# Mutational study of a minibinder against a pyrroline-5-carboxylate reductase domain protein

The target was the pyrroline-5-carboxylate reductase catalytic N-terminal domain-containing protein from Rhizobiaceae.

Target sequence: MKYSIIGSGAIGSAIARHFAKANISVSVANTRGPESLNPLADQLGPAIAPSDLTSALQADVVILAVPFDAVKDVLQGGSHWAGRVIVDATNAIDFKTFGPADLGGLPSSAVVAKFAPHASIVKGFNHILARILSRDADDGRGYGRRTLFVSGDHPQANQIVIQLMERLGFAAIDLGRLEEGGLLQQYGGALTSHSFVLQEMKGTGMADWDIVEH

Starting binder sequence: MKKKPVRLRLDPDDDSGYSFKLTPIKDDDDDLYLLSEYDKDGNLIQSTRIRAKSSKPNYKFALSIDKVKK

Computed backbone of the complex, before any changes:
């Protein structure tokens, strides 16, 4: 399975760092061209492959980490999306108010989906600051693994992204459809800007466990 | 029950003062919860239905998302 990251800003670079740490090959592209990414590849090592935009858009899983207002132009460079996954790591921000953009009630990833017909859109990697995202998922403090969320309308695509997030060292939680968990995960949602950790319980707190079972 | 319980918690470095609770909704859908969001003074901001499925099929969420206490 081929992976790419579109965008080399704070979020894109944070994700690339995790690919490099996990020794999982990923193509990285931006609008300036692959030579602009040589410093990032030198820093992170051989798992990071600088690529032109057209080639990176052909990956099986395309991680979209550009500003939301660049999405239309970026995705117009791709085609034949059926059977491919786009991970929407973008945040729809109104930069006049710094609140969520007015999208007429649509989930932000539903707007992204309009520019990649037949792609399976999964919202992921978007909900925390890049400096938090770039930290080790298990940082040795004993509180568990940093948790990422996915949401999307294609359950098999959600599972593909969850499995990737776990290979990168994160815990991952499926929030269901874009109009369900996607609204909580997107910029302006209740989960956005909060970092969560997932911890396995070993017999401690059994009362909490009893309610979870019914 | 064969599933491993897991706890979803706010990172201890989260200094917002906010907290969350994840309460199972008793019905046929094991993945359905009530997510309650509380501000730094402990006031309920809102409660929303959420679907939350663990990435591990043998995991089951514990009942609350709270800040790890120091």

Every structure and binding outcome described here was predicted by computation, not measured.

## 1. P12→M + F20→K + S55→M

In the starting binder, P12 rested against target Y143, and F20, in strand 2, against target H194 and F196. Loop residue S55 hydrogen-bonded to target E166 and A172. Mutating all three was predicted to diminish binding greatly, and the design was discarded. No reliable complex emerged. A charge in place of the F20 ring, or extra bulk at position 55, may have disrupted the fit.

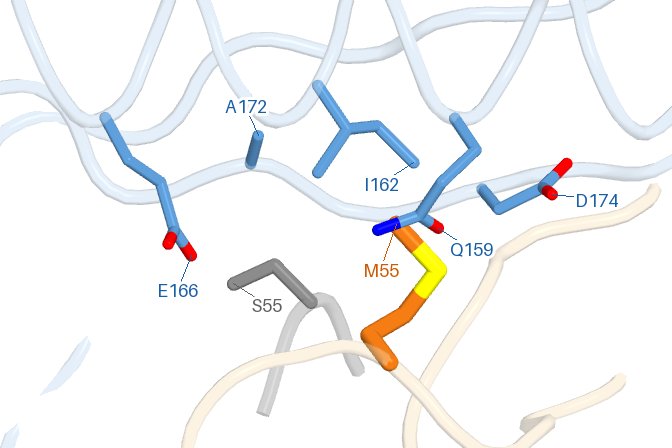
S55→M laid onto the earlier pose near target I162, E166 and A172, with the old side chain gray, the new one orange and target residues blue. In every panel, a dashed line is a polar contact in that particular model; the text counts only contacts that most of the models share.

## 2. P5→K + R51→K

Binder P5, in strand 1, contacted target M201 and W209, while R51, in strand 4, formed a salt bridge with target E180. The pair was computed to be unfavorable and was dropped. K5 held M201 but not W209, and K51 made no salt bridge. Lysine's shorter reach may have cost that interaction despite its positive charge.

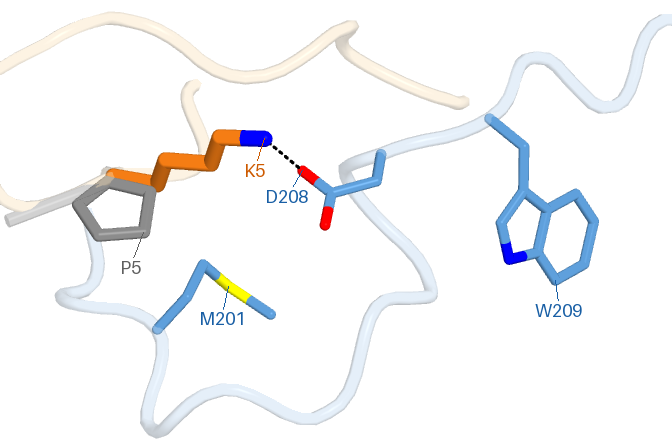
P5→K beside target M201, D208 and W209.

## 3. L8→M + R51→N

Binder L8 sat among target T147, I173, F196 and L198, and R51 paired with target E180. These mutations were predicted to be harmful, leaving the starting design in place. M8 reached target F149 but lost I173 and L198, and N51 only grazed the target. Either a poorer fit in the hydrophobic patch or the missing salt bridge could have been responsible.

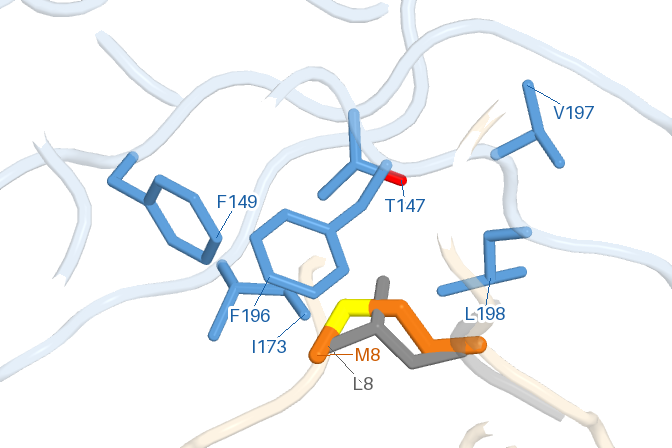
L8→M among target T147, F149, I173, F196 and L198.

## 4. D13→S + F61→Y

Binder loop residue D13 formed a salt bridge with target R141, and F61, in strand 5, lay against target I173 and L198. The changes were predicted to diminish binding and were not kept. S13 lost the bridge, and binder S55 lost its backbone pairing with target A172. Y61 retained both partners, although its hydroxyl may have suited those nonpolar neighbors poorly.

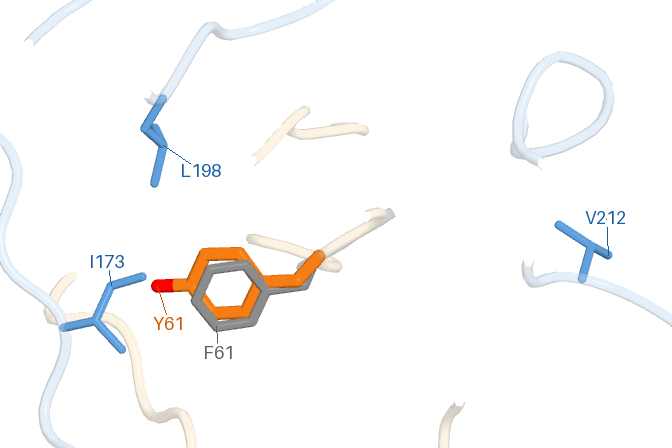
F61→Y near target I173, L198 and V212.

## 5. P5→L + L63→S

Binder P5 touched target M201 and W209, whereas loop residue L63 only brushed target D208. The mutations were predicted to be harmless but offered no advantage and were not adopted. L5 contacted target M201 and G205, and S63 had no lasting partner. The backbone hydrogen bond from position 5 to M201 survived, which may explain the tolerance.

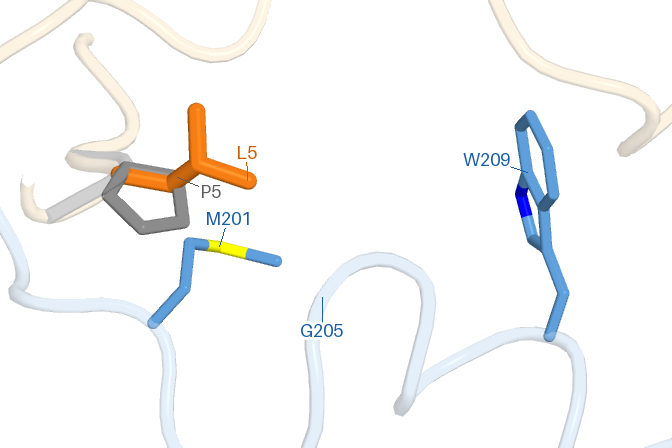
P5→L beside target M201, G205 and W209.

## 6. S55→A + K67→R

Binder S55 hydrogen-bonded to target E166 and A172, while loop residue K67 had no stable target contact. This design was predicted to boost binding and became the best design so far. A55 still touched E166 and paired with the A172 backbone, suggesting that the serine hydroxyl was dispensable. R67 remained unengaged. Elsewhere, binder K4 gained a salt bridge to target E200, and binder R9 and D11 gained hydrogen bonds to target Q199 and S195. These may have contributed, but neither mutation could be credited alone.

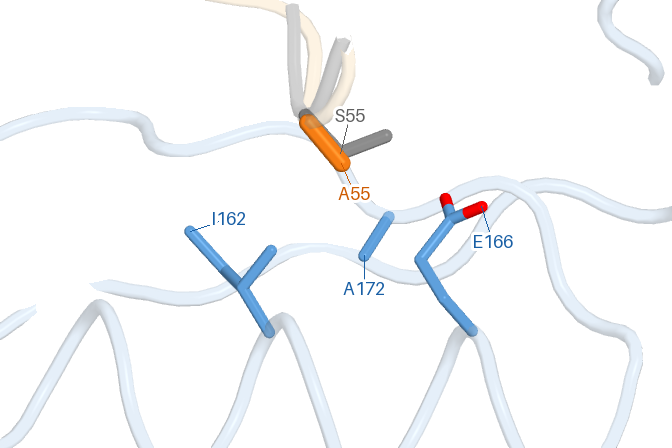
S55→A near target I162, E166 and A172.

## 7. L8→Q + L35→M

Binder L8 occupied the patch around target I173, F196 and L198, and L35, in strand 3, touched target L191. Replacing both was computed to be highly unfavorable, so design 6 stood. The binder could not be placed with confidence. A polar glutamine in the hydrophobic patch was a plausible cause, though M35 may have shared the blame.

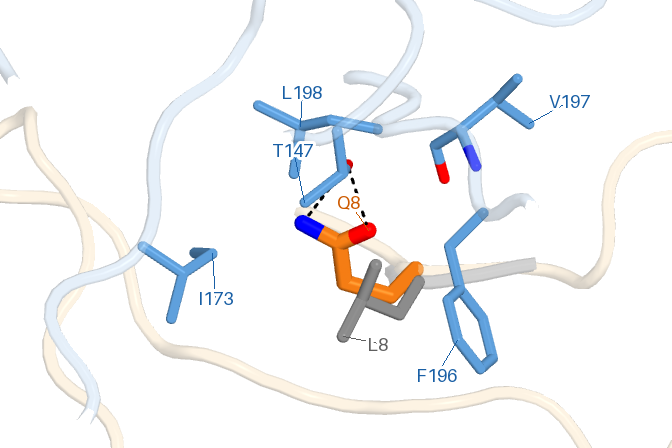
L8→Q with target T147, I173, F196 and L198.

## 8. P5→L + D11→A + A52→F

Binder P5 lay against target M201 and W209, and loop residue D11 bonded to target R146 and S195. A52, in strand 4, scarcely reached target I173 and D174. Together the mutations were predicted to be helpful, and all were carried forward.

F52 met target F149, I173 and L175, while L5 preserved the proline's contacts. A11 gave up the R146 salt bridge but kept the backbone bond to S195, and binder D13 moved from target R141 toward R135 and S195. The new ring probably covered an underused hydrophobic surface, although its effect was not isolated.

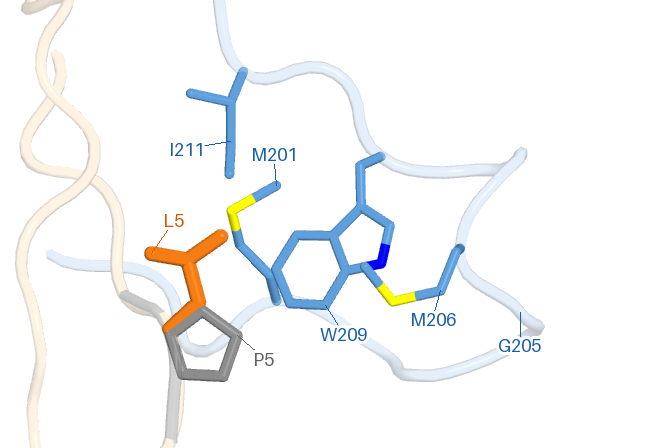
P5→L near target M201, M206, W209 and I211.

## 9. R9→W + R49→M

Binder R9, in strand 1, paired with the backbone of target V197 and hydrogen-bonded to target Q199. R49, in strand 4, skimmed target L184. Compared with design 8, the pair was predicted to be very harmful and was rejected. W9 kept both bonds and leaned on V197, M49 had no persistent contact, and binder F61 lost target L198. These modest changes did not explain so large a decline.

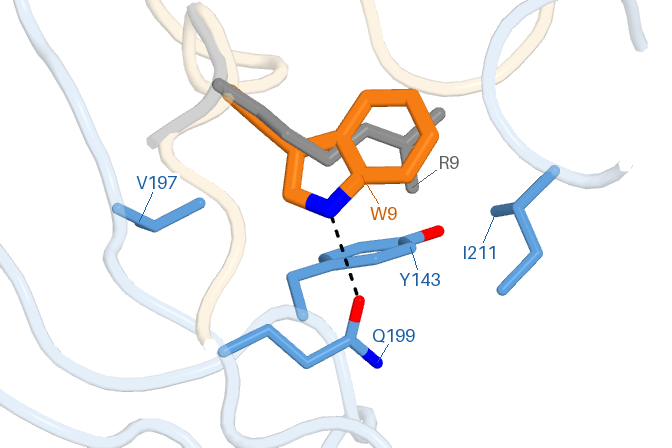
R9→W near target Y143, V197, Q199 and I211.

## 10. R9→L + Y18→V

Binder R9 bonded to target V197 and Q199, and loop residue Y18 rested on target H194. The mutations were computed to be neutral, and design 8 remained the best design so far. L9 kept the backbone bond and touched Q199 without hydrogen-bonding to it, while V18 still reached H194. Neither original side chain appeared essential.

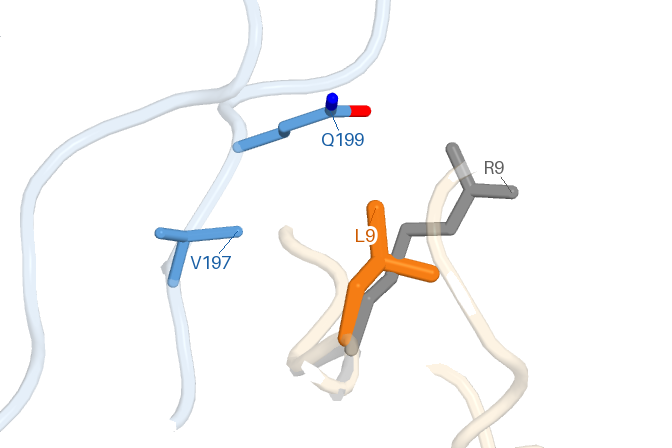
R9→L beside target V197 and Q199.

## 11. K2→E + I50→A

Binder K2, near the N terminus, had no consistent partner on the target, while I50, in strand 4, contacted target L175 and L184. The combination was computed to be favorable, and both mutations were retained. E2 stayed free, and A50 hardly reached L184. However, binder F20 and F52 gained contact with target L191, and binder R51 with L175. The smaller side chain may have let its neighbors settle closer, though the charge reversal at position 2 could also have mattered.

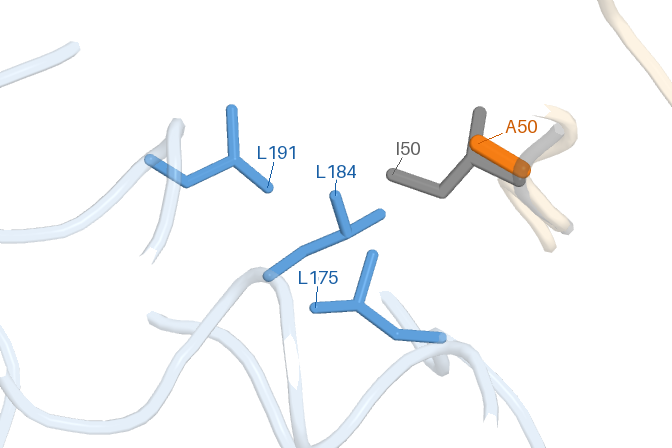
I50→A near target L175, L184 and L191.

## 12. Y38→F + S54→P

Binder Y38, in strand 3, made no sustained target contact, and S54, in strand 4, only grazed target A172. Predicted binding was essentially unchanged from design 11, and the pair was set aside. F38 and P54 were just as peripheral, which probably accounted for the result.

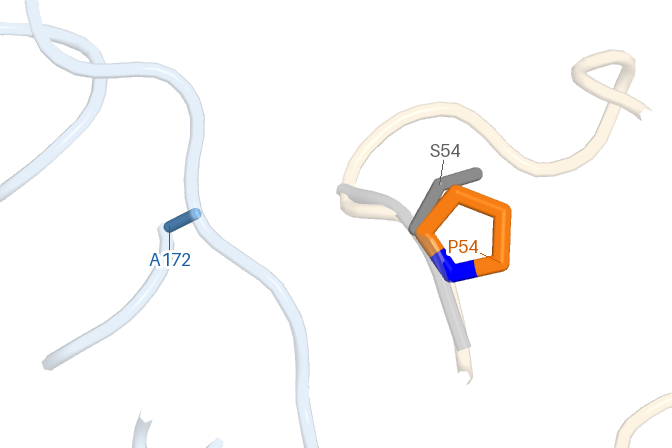
S54→P beside target A172.

## 13. D14→Y + F20→Y

Binder loop residue D14 hydrogen-bonded to target H194 and S195, and F20 nestled against target L191, H194 and F196. Introducing the two tyrosines was predicted to diminish binding, and neither was kept. Y14 contacted target L129, I132, S193 and H194 but lacked the aspartate's hydrogen bonds. Y20 bonded to H194 and the target A190 backbone while losing L191. The new contacts apparently did not make up for the old loop bonds and nonpolar packing.

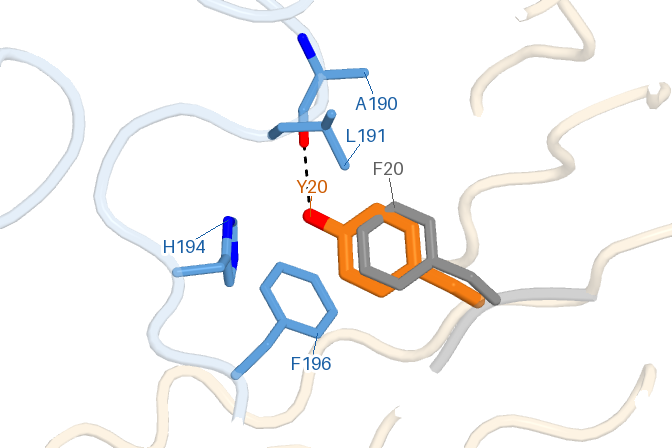
F20→Y among target A190, L191, H194 and F196.

## 14. Y18→V + Y59→Q

Binder Y18 touched target H194, while Y59, in strand 5, lay on target L198 and hydrogen-bonded to target E200. The mutations were predicted to be harmless, without displacing design 11. V18 held H194, Q59 only brushed E200, and binder A55 lost its backbone bond to target A172. The rest of the interface seemed able to absorb these losses.

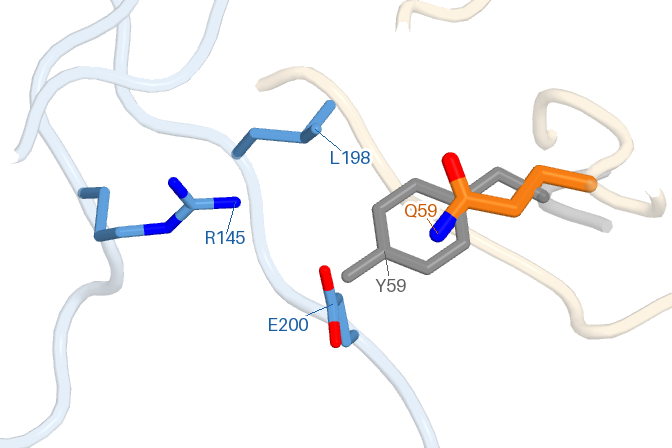
Y59→Q near target R145, L198 and E200.

## 15. R7→I + P12→I + D13→E

Binder R7 paired with the backbone of target Q199, P12 touched target Y143, and D13 formed salt bridges with target R135 and R146. The design was computed to be about as favorable as the best design so far and was not adopted. The binder shifted: I7, R9 and E13 now paired with the backbones of target M201, Q199 and S195, respectively. I12 met target F196, and E13 bridged to target R141 and R146, though it also approached the like-charged D139. Strand 1 appeared to have slid by two residues into a comparable arrangement.

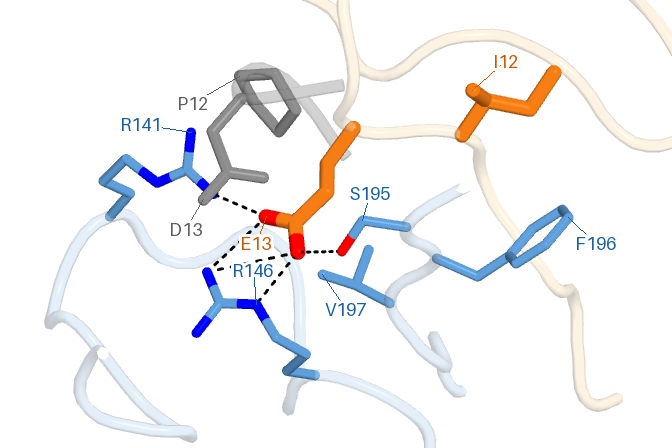
D13→E + P12→I with the old binder laid onto the new pose, near target R141, R146, S195, F196 and V197.

## Final design and the target's preferences

Design 11 was the best overall and was predicted to bind far better than the start, with a confidently modelled interface. It carried K2→E + P5→L + D11→A + I50→A + A52→F + S55→A + K67→R.

Final binder sequence: MEKKLVRLRLAPDDDSGYSFKLTPIKDDDDDLYLLSEYDKDGNLIQSTRARFKSAKPNYKFALSIDRVKK

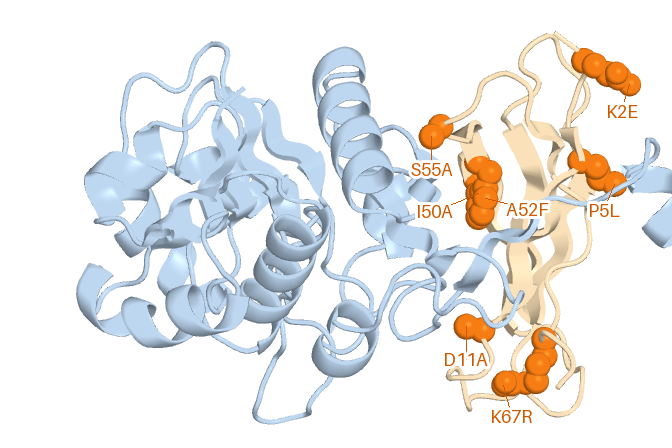
The final complex, with the target pale blue, the binder pale orange and side chains that differ from the start as orange spheres.

The predictions favored a binder that paired backbone to backbone with the target's strands. Binder positions 5, 7, 9 and 11 bonded to target M201, Q199, V197 and S195, and positions 53 and 55 to target D174 and A172. Nonpolar side chains covered the target surface formed by I173, L175, L191, F196 and L198: leucines at binder positions 8, 10 and 35, and phenylalanines at 20, 52 and 61. Alanine suited positions 50 and 55, while acidic residues at 13 and 14 engaged target R135, R146, H194 and S195. Binder positions 18, 38, 54 and 59 tolerated the substitutions tried.

Because mutations always came in groups, the features to avoid remained inferences. The predictions disfavored designs that replaced binder L8 or R51, added polarity at F20 or F61, removed the acid at 13 or 14, or placed tryptophan at 9 or methionine at 55. Overall, they favored intact backbone pairing around a close-fitting hydrophobic center, flanked by an acidic loop.